Side-chain substitutions in a minibinder against ribosomal protein uS11

The surface of small ribosomal subunit protein uS11 covered by the binder comprised an exposed β-strand, the loops at either end of it and one face of an adjacent helix. The 86-residue starting design paired its second strand with the target strand and laid its second helix alongside. All structures and effects were computed rather than measured, with a prediction model judging each interface.

Target: MSKKAKVRKNVVRGIVHVRATSNNTIVTITDMNGETVCWDSAGTMGFKGARKSTPFAATRAGESSGQKARKIGMSEVEVRIRGSGSGRESAVNGLVSTGLRVTAIEDHTPVPHNGCRPAKRRRV

Starting design: PPPEDGLEVEVDEDGIVRVGVKIPAGMTDEEFERLVRRATRLLLRELRRQGVEVTEEEVERRLRRFLREKRRFRQEIEEESERLRQ

A model of the two together, with the target as the first chain:
């Protein structure tokens, strides 16, 4: 009948943390409180060495982690991107392909100040 | 924590300034200009605190280019999502 057992609530919304470095791309999906729900990386997809930093490997990590999130009922995510690796955007494209709806993208990139260094300034 | 009003400027333990921007799909030009102005002030303050000699115009020009690229990517993701639903 309509017996509602004490089951864990579905995690409908979450946060996707994309960390793209020169060596790897890691996609971690958390609930809105920051508790990890699932994750994957270029390494867990079986890529090794230089191939871990490719856009293709990042796409696979995004797809895999996104599918895991879909299985627990997640439908909407905010994406937070860190790092300057080549997999930044590819991982997000992989997530979108799983059907997750991206509600916002936060980009936390180091601000380049073009090598301006206070210690070696010439007066001009 | 997510940036309030779509913008956060933070400094990590190594002194690296990071700009966190939250850009919704369909951001209006007026909203974008407000974001650029606010981000410019915050970033300029932090860069000068670290001894970087820059002008407001230089910071704004570079930040506007940076934010425009992020706005473009956000829109591309929205368009891709719509295409896949069809």
């Amino acid at each position: 009948m309509s017996k509602k057992a004490k089951v864990r609530k579905n995690v409908v919304r979450g946060i996707v943390h994309v960390r793209a470095t020169s060596n790897n791309t890691i996609v971690t999906i958390t609930d809105m409180n920051g508790e990890t729900v699932c994750w994957d990386s270029a390494g867990t997809m079986g890529f090794k060495g230089a191939r871990k930093s490719t856009p293709f490997a990042a796409t696979r990590a995004g797809e895999s982690s996104g599918q895991k999130a879909r299985k627990i009922g997640m439908s909407e995510v905010e994406v937070r991107i860190r790092g300057s690796g080549s997999g930044r955007e590819s991982a997000v494209n992989g997530l979108v392909s799983t059907g997750l709806r991206v509600t916002a993208i936060e980009d936390h990139t180091p601000v380049p100040h073009n090598g301006c260094r206070p210690a070696k300034r010439r007066r001009v | 924590p997510p940036p309030e009003d779509g913008l956060e400027v933070e400094v990590d333990e190594d002194g690296i300034v990071r700009v966190g921007v939250k850009i919704p799909a369909g951001m209006t030009d007026e909203e974008f200009e407000r974001l650029v102005r606010r981000a410019t002030r915050l970033l300029l303050r932090e860069l000068r605190r670290q001894g970087v000699e820059v002008t407001e115009e230089e910071v704004e020009r570079r930040l506007r280019r940076f934010l425009r690229e992020k706005r473009r990517f956000r829109q591309e993701i929205e368009e891709e999502s719509e295409r896949l639903r069809q």

Each round modified the reference, the best design up to that point, and was compared with it. Substitutions were always in the binder, and the partners named for them belong to the target.

1. Leu84→Tyr, in the second helix, left predicted binding unchanged and was not retained. Both side chains rested on Val96 and Ser97 of the target helix, so the larger ring found no new partner. Binder Lys22 lost its salt bridge to target Glu78.

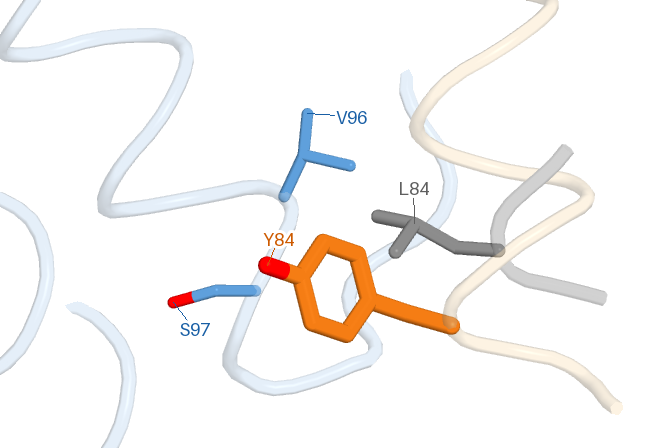
Leu84→Tyr beside target Val96 and Ser97, with the old side chain gray, the new one orange and the target blue, as in all close-ups. Dashes in these pictures mark polar contacts in a single prediction; the text counts only contacts that most of the models share.

2. Val19→Ala, Arg62→Glu and Phe66→Tyr together reduced predicted binding, and the complex could not be modelled reliably. Val19 in the pairing strand had touched Val111, while helical Arg62 had covered His113 and Asn114, and Phe66 had covered Thr109. Reduced packing or the charge reversal may have been responsible.

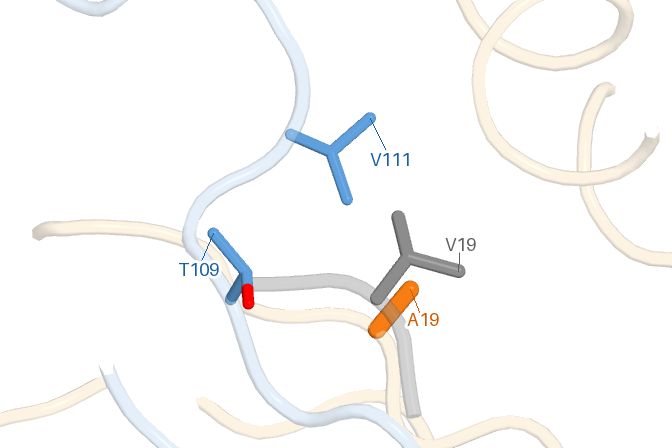
Val19→Ala near target Thr109 and Val111.

3. Ile77→Leu lowered predicted affinity and left the binder's placement uncertain. From the second helix, isoleucine had nestled among Val92, Asn93, Val96, Val102 and Ile105. Since leucine is equally large and hydrophobic but branches differently, this patch probably selects for shape.

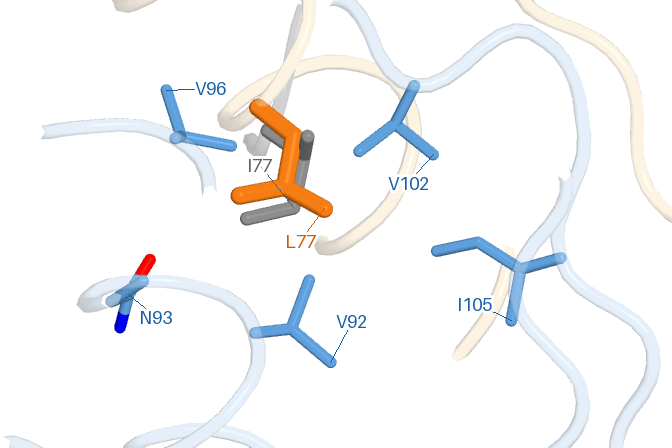
Ile77→Leu among target Val92, Asn93, Val96, Val102 and Ile105.

4. The predicted effect of Leu47→Phe, Arg62→Leu and Ile77→Thr was strongly negative, with no dependable binding geometry. Leu47, in the first helix, had shared His113 with Arg62. A small polar threonine at position 77 plausibly underfilled the hydrophobic patch, although its contribution was not isolated.

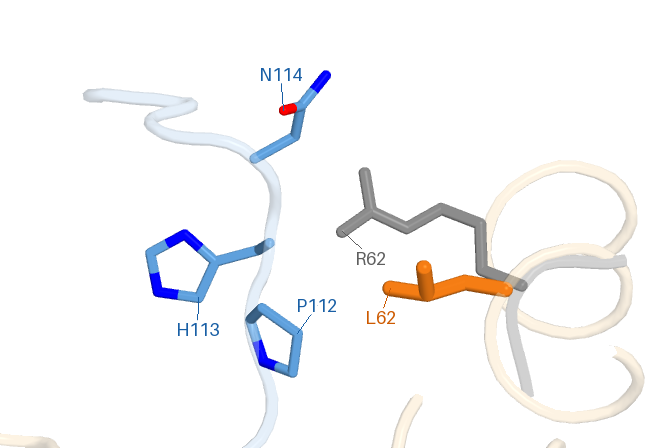
Arg62→Leu, overlaid on the earlier design's pose, near target Pro112, His113 and Asn114.

5. Arg74→Met, in the second helix, improved predicted binding and became the reference. Arginine had hydrogen-bonded to the backbone of Val102 and Thr103 and touched Ile105, whereas methionine lay against Val102, Ala104 and Ile105. Binder Ala25 gained a backbone hydrogen bond with Thr103 and binder Arg18 reached Thr109, though binder Ile77 lost Val96. A nonpolar side chain apparently suited this site and allowed the strand pairing to extend.

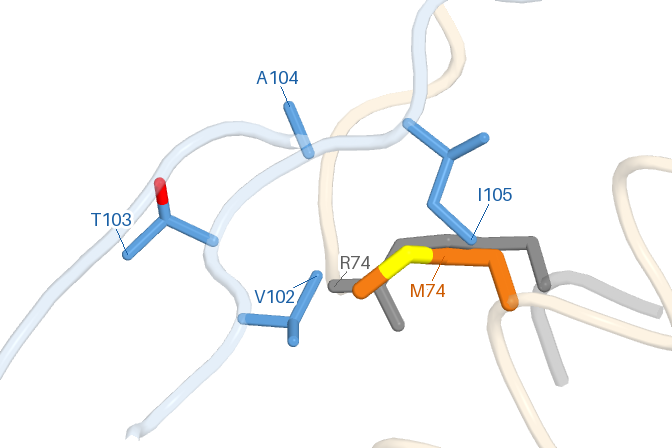
Arg74→Met beside target Val102, Thr103, Ala104 and Ile105.

6. A variant carrying Arg62→Pro, Phe66→Tyr and Phe73→Thr, all in the second helix, scored below the reference. Tyrosine added a hydrogen bond to Asp107, but proline replaced a hydrogen bond to the Pro112 backbone with simple packing. Phe73 had spanned Glu89, Val92 and Ile105, whereas threonine only grazed Ile105. Lost aromatic packing and helix distortion by proline were both plausible causes.

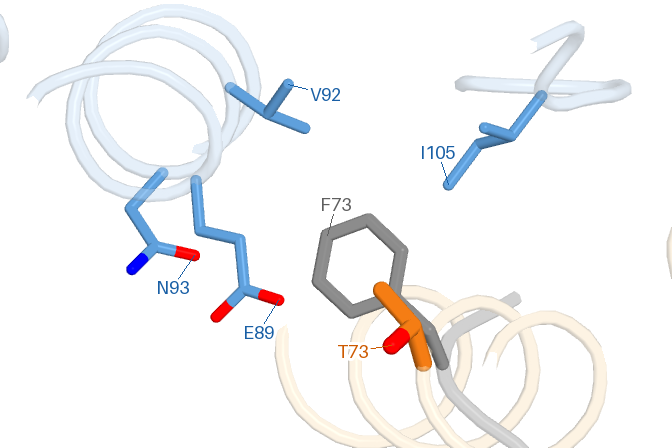
Phe73→Thr near target Glu89, Val92, Asn93 and Ile105.

7. With Ser81→Val, late in the second helix, predicted affinity was lower. Serine had brushed Val96 and Arg101, and valine brushed only Val96. Such marginal contacts do not explain the result well.

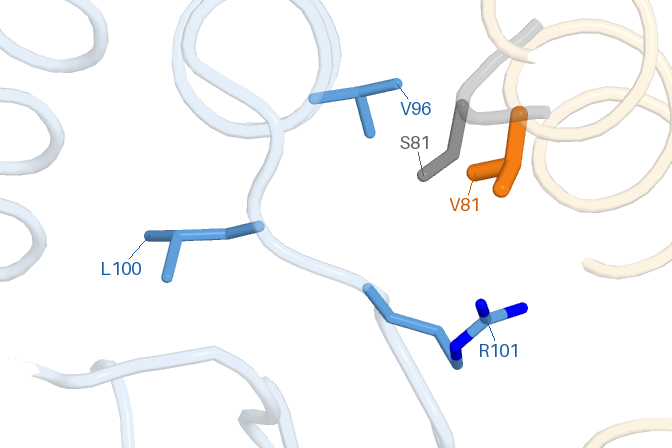
Ser81→Val near target Val96, Leu100 and Arg101.

8. Pro24→Ala had a neutral predicted effect and was not kept. At the end of the pairing strand, both residues made only glancing contact with Thr103 and Ala104, suggesting that the proline ring contributed little.

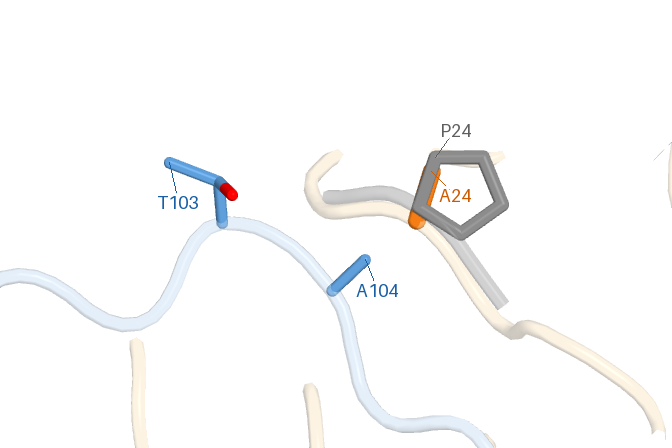
Pro24→Ala beside target Thr103 and Ala104.

9. Pro2→Trp, Glu8→Thr and Lys22→Arg scored level with the reference, which stayed in place. Near the N-terminus, tryptophan lay on Glu106 and His108 and hydrogen-bonded to the former, while threonine removed a negative charge near Glu106. Arginine kept the salt bridge to target Glu78 and added one to Glu106. These seemingly favorable changes brought no net predicted gain.

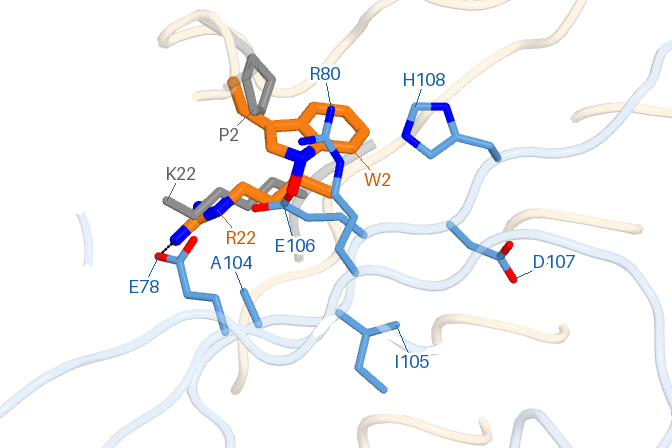
Lys22→Arg and Pro2→Trp with target Glu78, Arg80, Glu106 and His108.

10. Predicted binding was reduced by Arg18→Lys, Ala25→Ser and Phe73→Asp. Lysine preserved packing on Thr109 and Pro110, and serine preserved the backbone bond to Thr103. Aspartate, however, made no lasting contact where phenylalanine had packed. A short acidic group near Glu89 and hydrophobic Val92 seemed the likeliest cause.

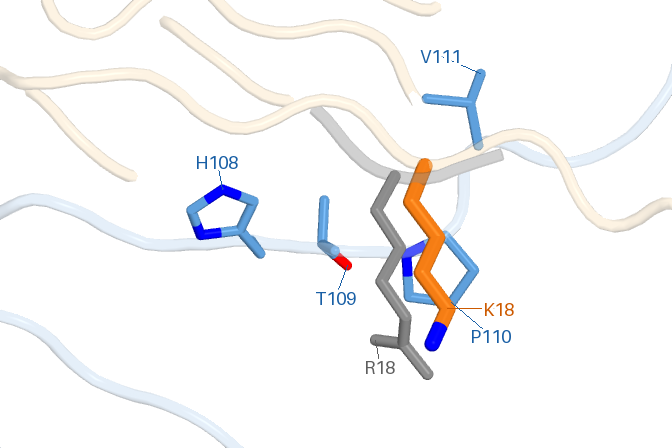
Arg18→Lys beside target His108, Thr109, Pro110 and Val111.

11. Ile16→Trp, Ile23→Pro and Phe73→Lys gave much lower predicted affinity and no credible docked structure. Ile16 had rested on Pro110, and Ile23 had formed a backbone hydrogen bond with Ile105. Proline lacks an amide hydrogen and may have broken the strand pairing, while the ring at position 73 was again absent.

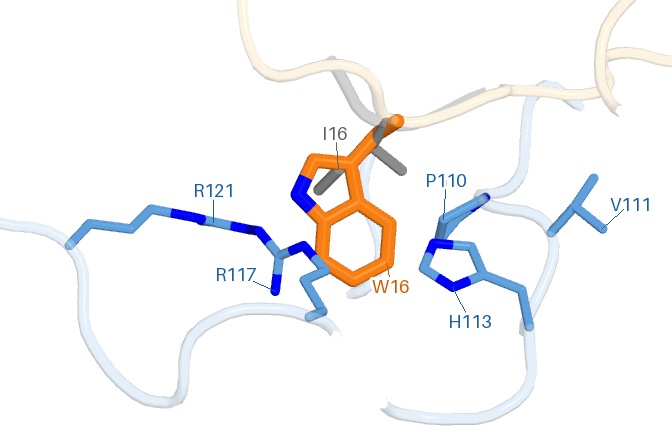
Ile16→Trp, overlaid on the earlier design's pose, near target Pro110, Val111 and His113.

12. After Arg18→Ile, Gly20→Thr and Met74→Phe, predicted binding was unchanged, and the reference stood. Isoleucine exchanged Thr109 for His108, threonine packed against Glu106 and hydrogen-bonded to His108, and phenylalanine covered Val102 through Ile105. Losses elsewhere, including the salt bridge from binder Glu10 to target Arg82, may have offset these additions. Position 74 appeared to accept another large nonpolar residue.

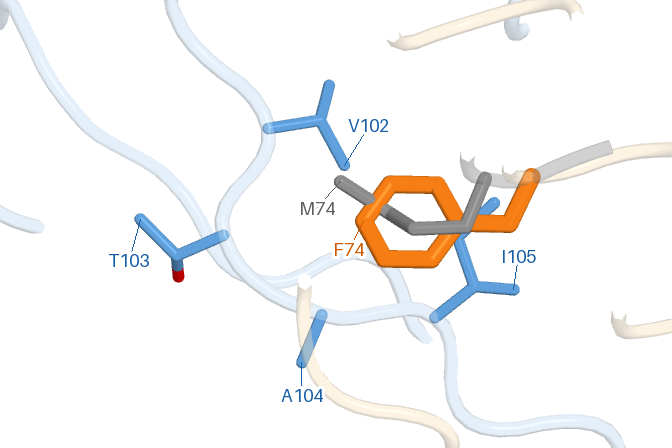
Met74→Phe beside target Val102, Thr103, Ala104 and Ile105.

13. Val21→Lys, Pro24→Ala and Lys70→Gln scored far below the reference, and the interface could not be placed with confidence. Val21 had paired with Asp107 through its backbone, and helical Lys70 had formed a salt bridge to the same residue, despite lying near positive Arg88. Pro24→Ala had been neutral alone, which pointed to the other substitutions, singly or combined.

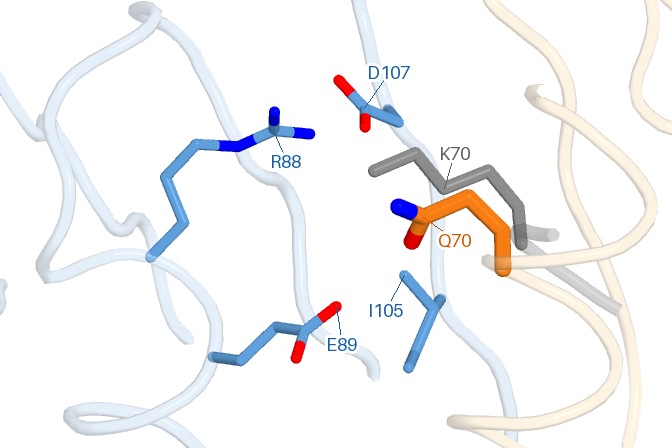
Lys70→Gln near target Arg88, Glu89, Ile105 and Asp107.

14. For Arg18→Ser, Phe73→Trp and Met74→Glu, the predicted effect was strongly negative and the modelled arrangement unreliable. Arg18 had covered Thr109 and Pro110, which serine might not reach. Tryptophan may have crowded the Phe73 site, and glutamate introduced charge where methionine had met nonpolar Val102, Ala104 and Ile105.

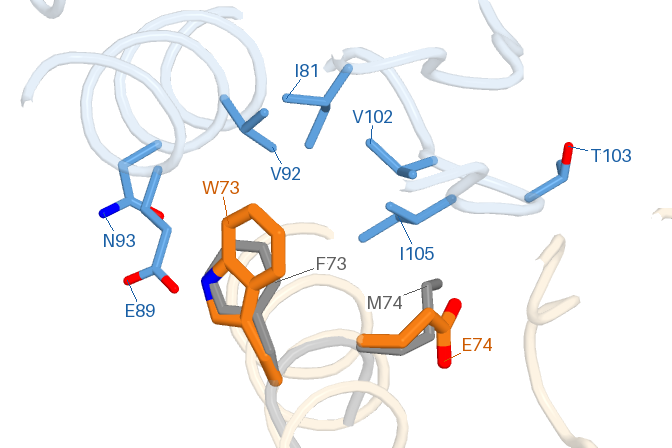
Phe73→Trp and Met74→Glu near target Glu89, Val92, Val102 and Ile105.

15. Pro3→Arg, Ala25→Val and Phe66→Arg gave higher predicted affinity, and all were carried forward. Position 3 had no stable partner before or after, and Arg66 rested on Thr109 as phenylalanine had. Valine, just beyond the pairing strand, kept the backbone bond to Thr103 and added packing against it. Binder Glu78 also gained a salt bridge to target Arg101. Either new contact could have helped.

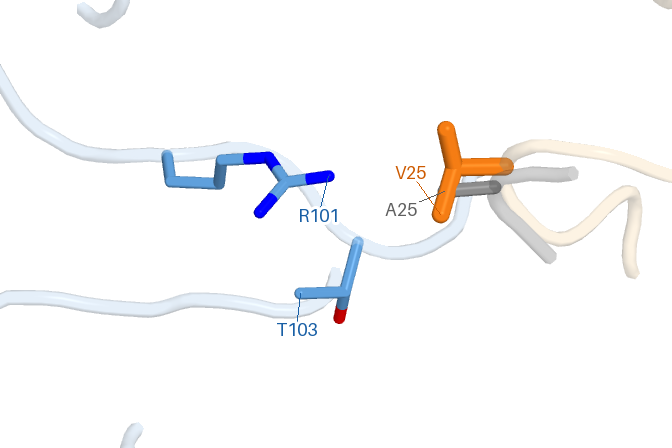
Ala25→Val beside target Arg101 and Thr103.

16. Val21→Ser, Val25→Gln and Glu78→Tyr greatly reduced predicted binding, leaving no trustworthy model of the complex. Tyrosine could not reproduce the salt bridge to Arg101, and glutamine replaced the compact group on Thr103. Serine, which favors strands less than valine, may also have loosened the pairing with Asp107.

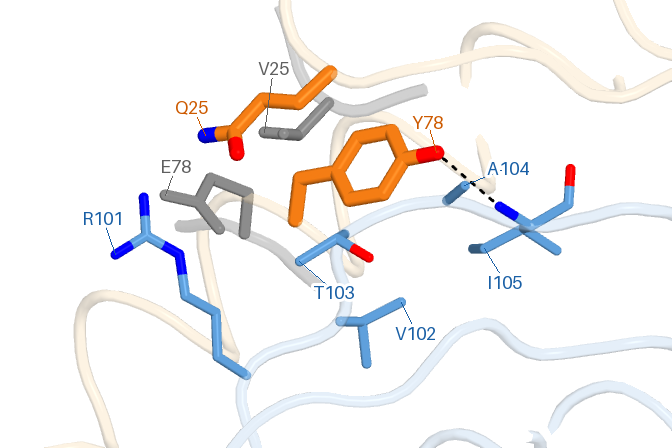
Glu78→Tyr and Val25→Gln near target Arg101, Val102 and Thr103.

17. The combination of Val21→Ile, Val52→Ile and Arg85→Leu lowered predicted affinity. Ile21 maintained the backbone bond to Asp107, Ile52 still touched His113 from its loop, and Leu85 removed a like charge near Arg101. Binder Arg66 even gained a salt bridge to Asp107. The contacts left this decline unexplained.

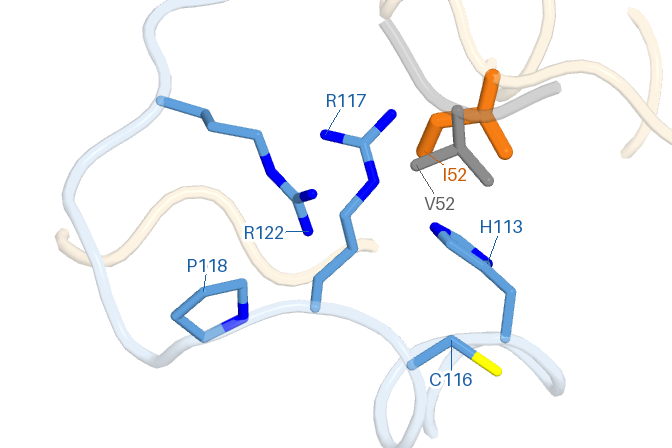
Val52→Ile near target His113, Cys116 and Arg117.

18. Val19→Leu, Val21→Lys and Lys22→Arg, all in the pairing strand, improved predicted binding and were adopted. Leu19 retained the backbone bond to Thr109, and Arg22 the salt bridge to target Glu78. Lys21 kept its backbone bond to Asp107 while adding a salt bridge to it and a hydrogen bond to Thr109, a plausible source of the gain. The same lysine had appeared in round 13, where Lys70 was replaced, so its value may depend on its neighbors.

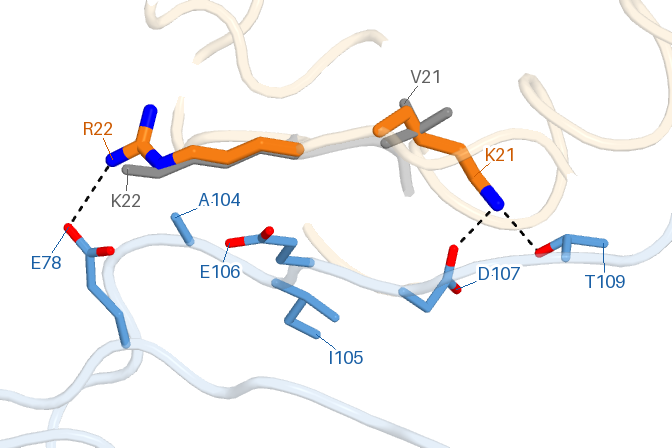
Lys22→Arg and Val21→Lys with target Glu78, Glu106, Asp107 and Thr109.

The best design overall came from round 18 and combined Pro3→Arg, Val19→Leu, Val21→Lys, Lys22→Arg, Ala25→Val, Phe66→Arg and Arg74→Met. Its interface was confidently modelled, and its predicted binding was far above that of the starting design.

Final design: PPREDGLEVEVDEDGIVRLGKRIPVGMTDEEFERLVRRATRLLLRELRRQGVEVTEEEVERRLRRRLREKRRFMQEIEEESERLRQ

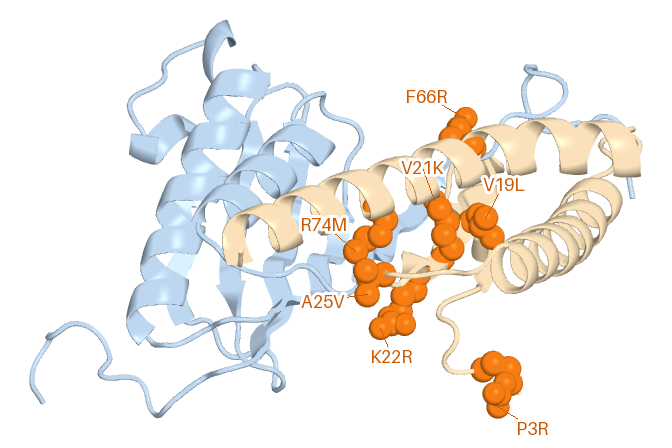
The final complex, with the target pale blue, the binder pale orange and side chains differing from the start as orange spheres.

For this target, the predictions favored an uninterrupted backbone pairing of binder residues 17, 19, 21, 23 and 25 with target Val111, Thr109, Asp107, Ile105 and Thr103. Beside it, the hydrophobic patch between the target's strand and helix was best served by phenylalanine at binder position 73, a large nonpolar residue such as methionine at 74 and isoleucine at 77. Complementary charges bordered this core: lysines at binder 21 and 70 for Asp107, a basic residue at 22 for target Glu78, and glutamate at binder 78 for Arg101. The predictions argued against charge at 74, reshaping Ile77 and valine at 81. With less certainty, because those substitutions came in groups, they also disfavored replacing Phe73, Arg62 or Lys70 and placing proline within the pairing strand.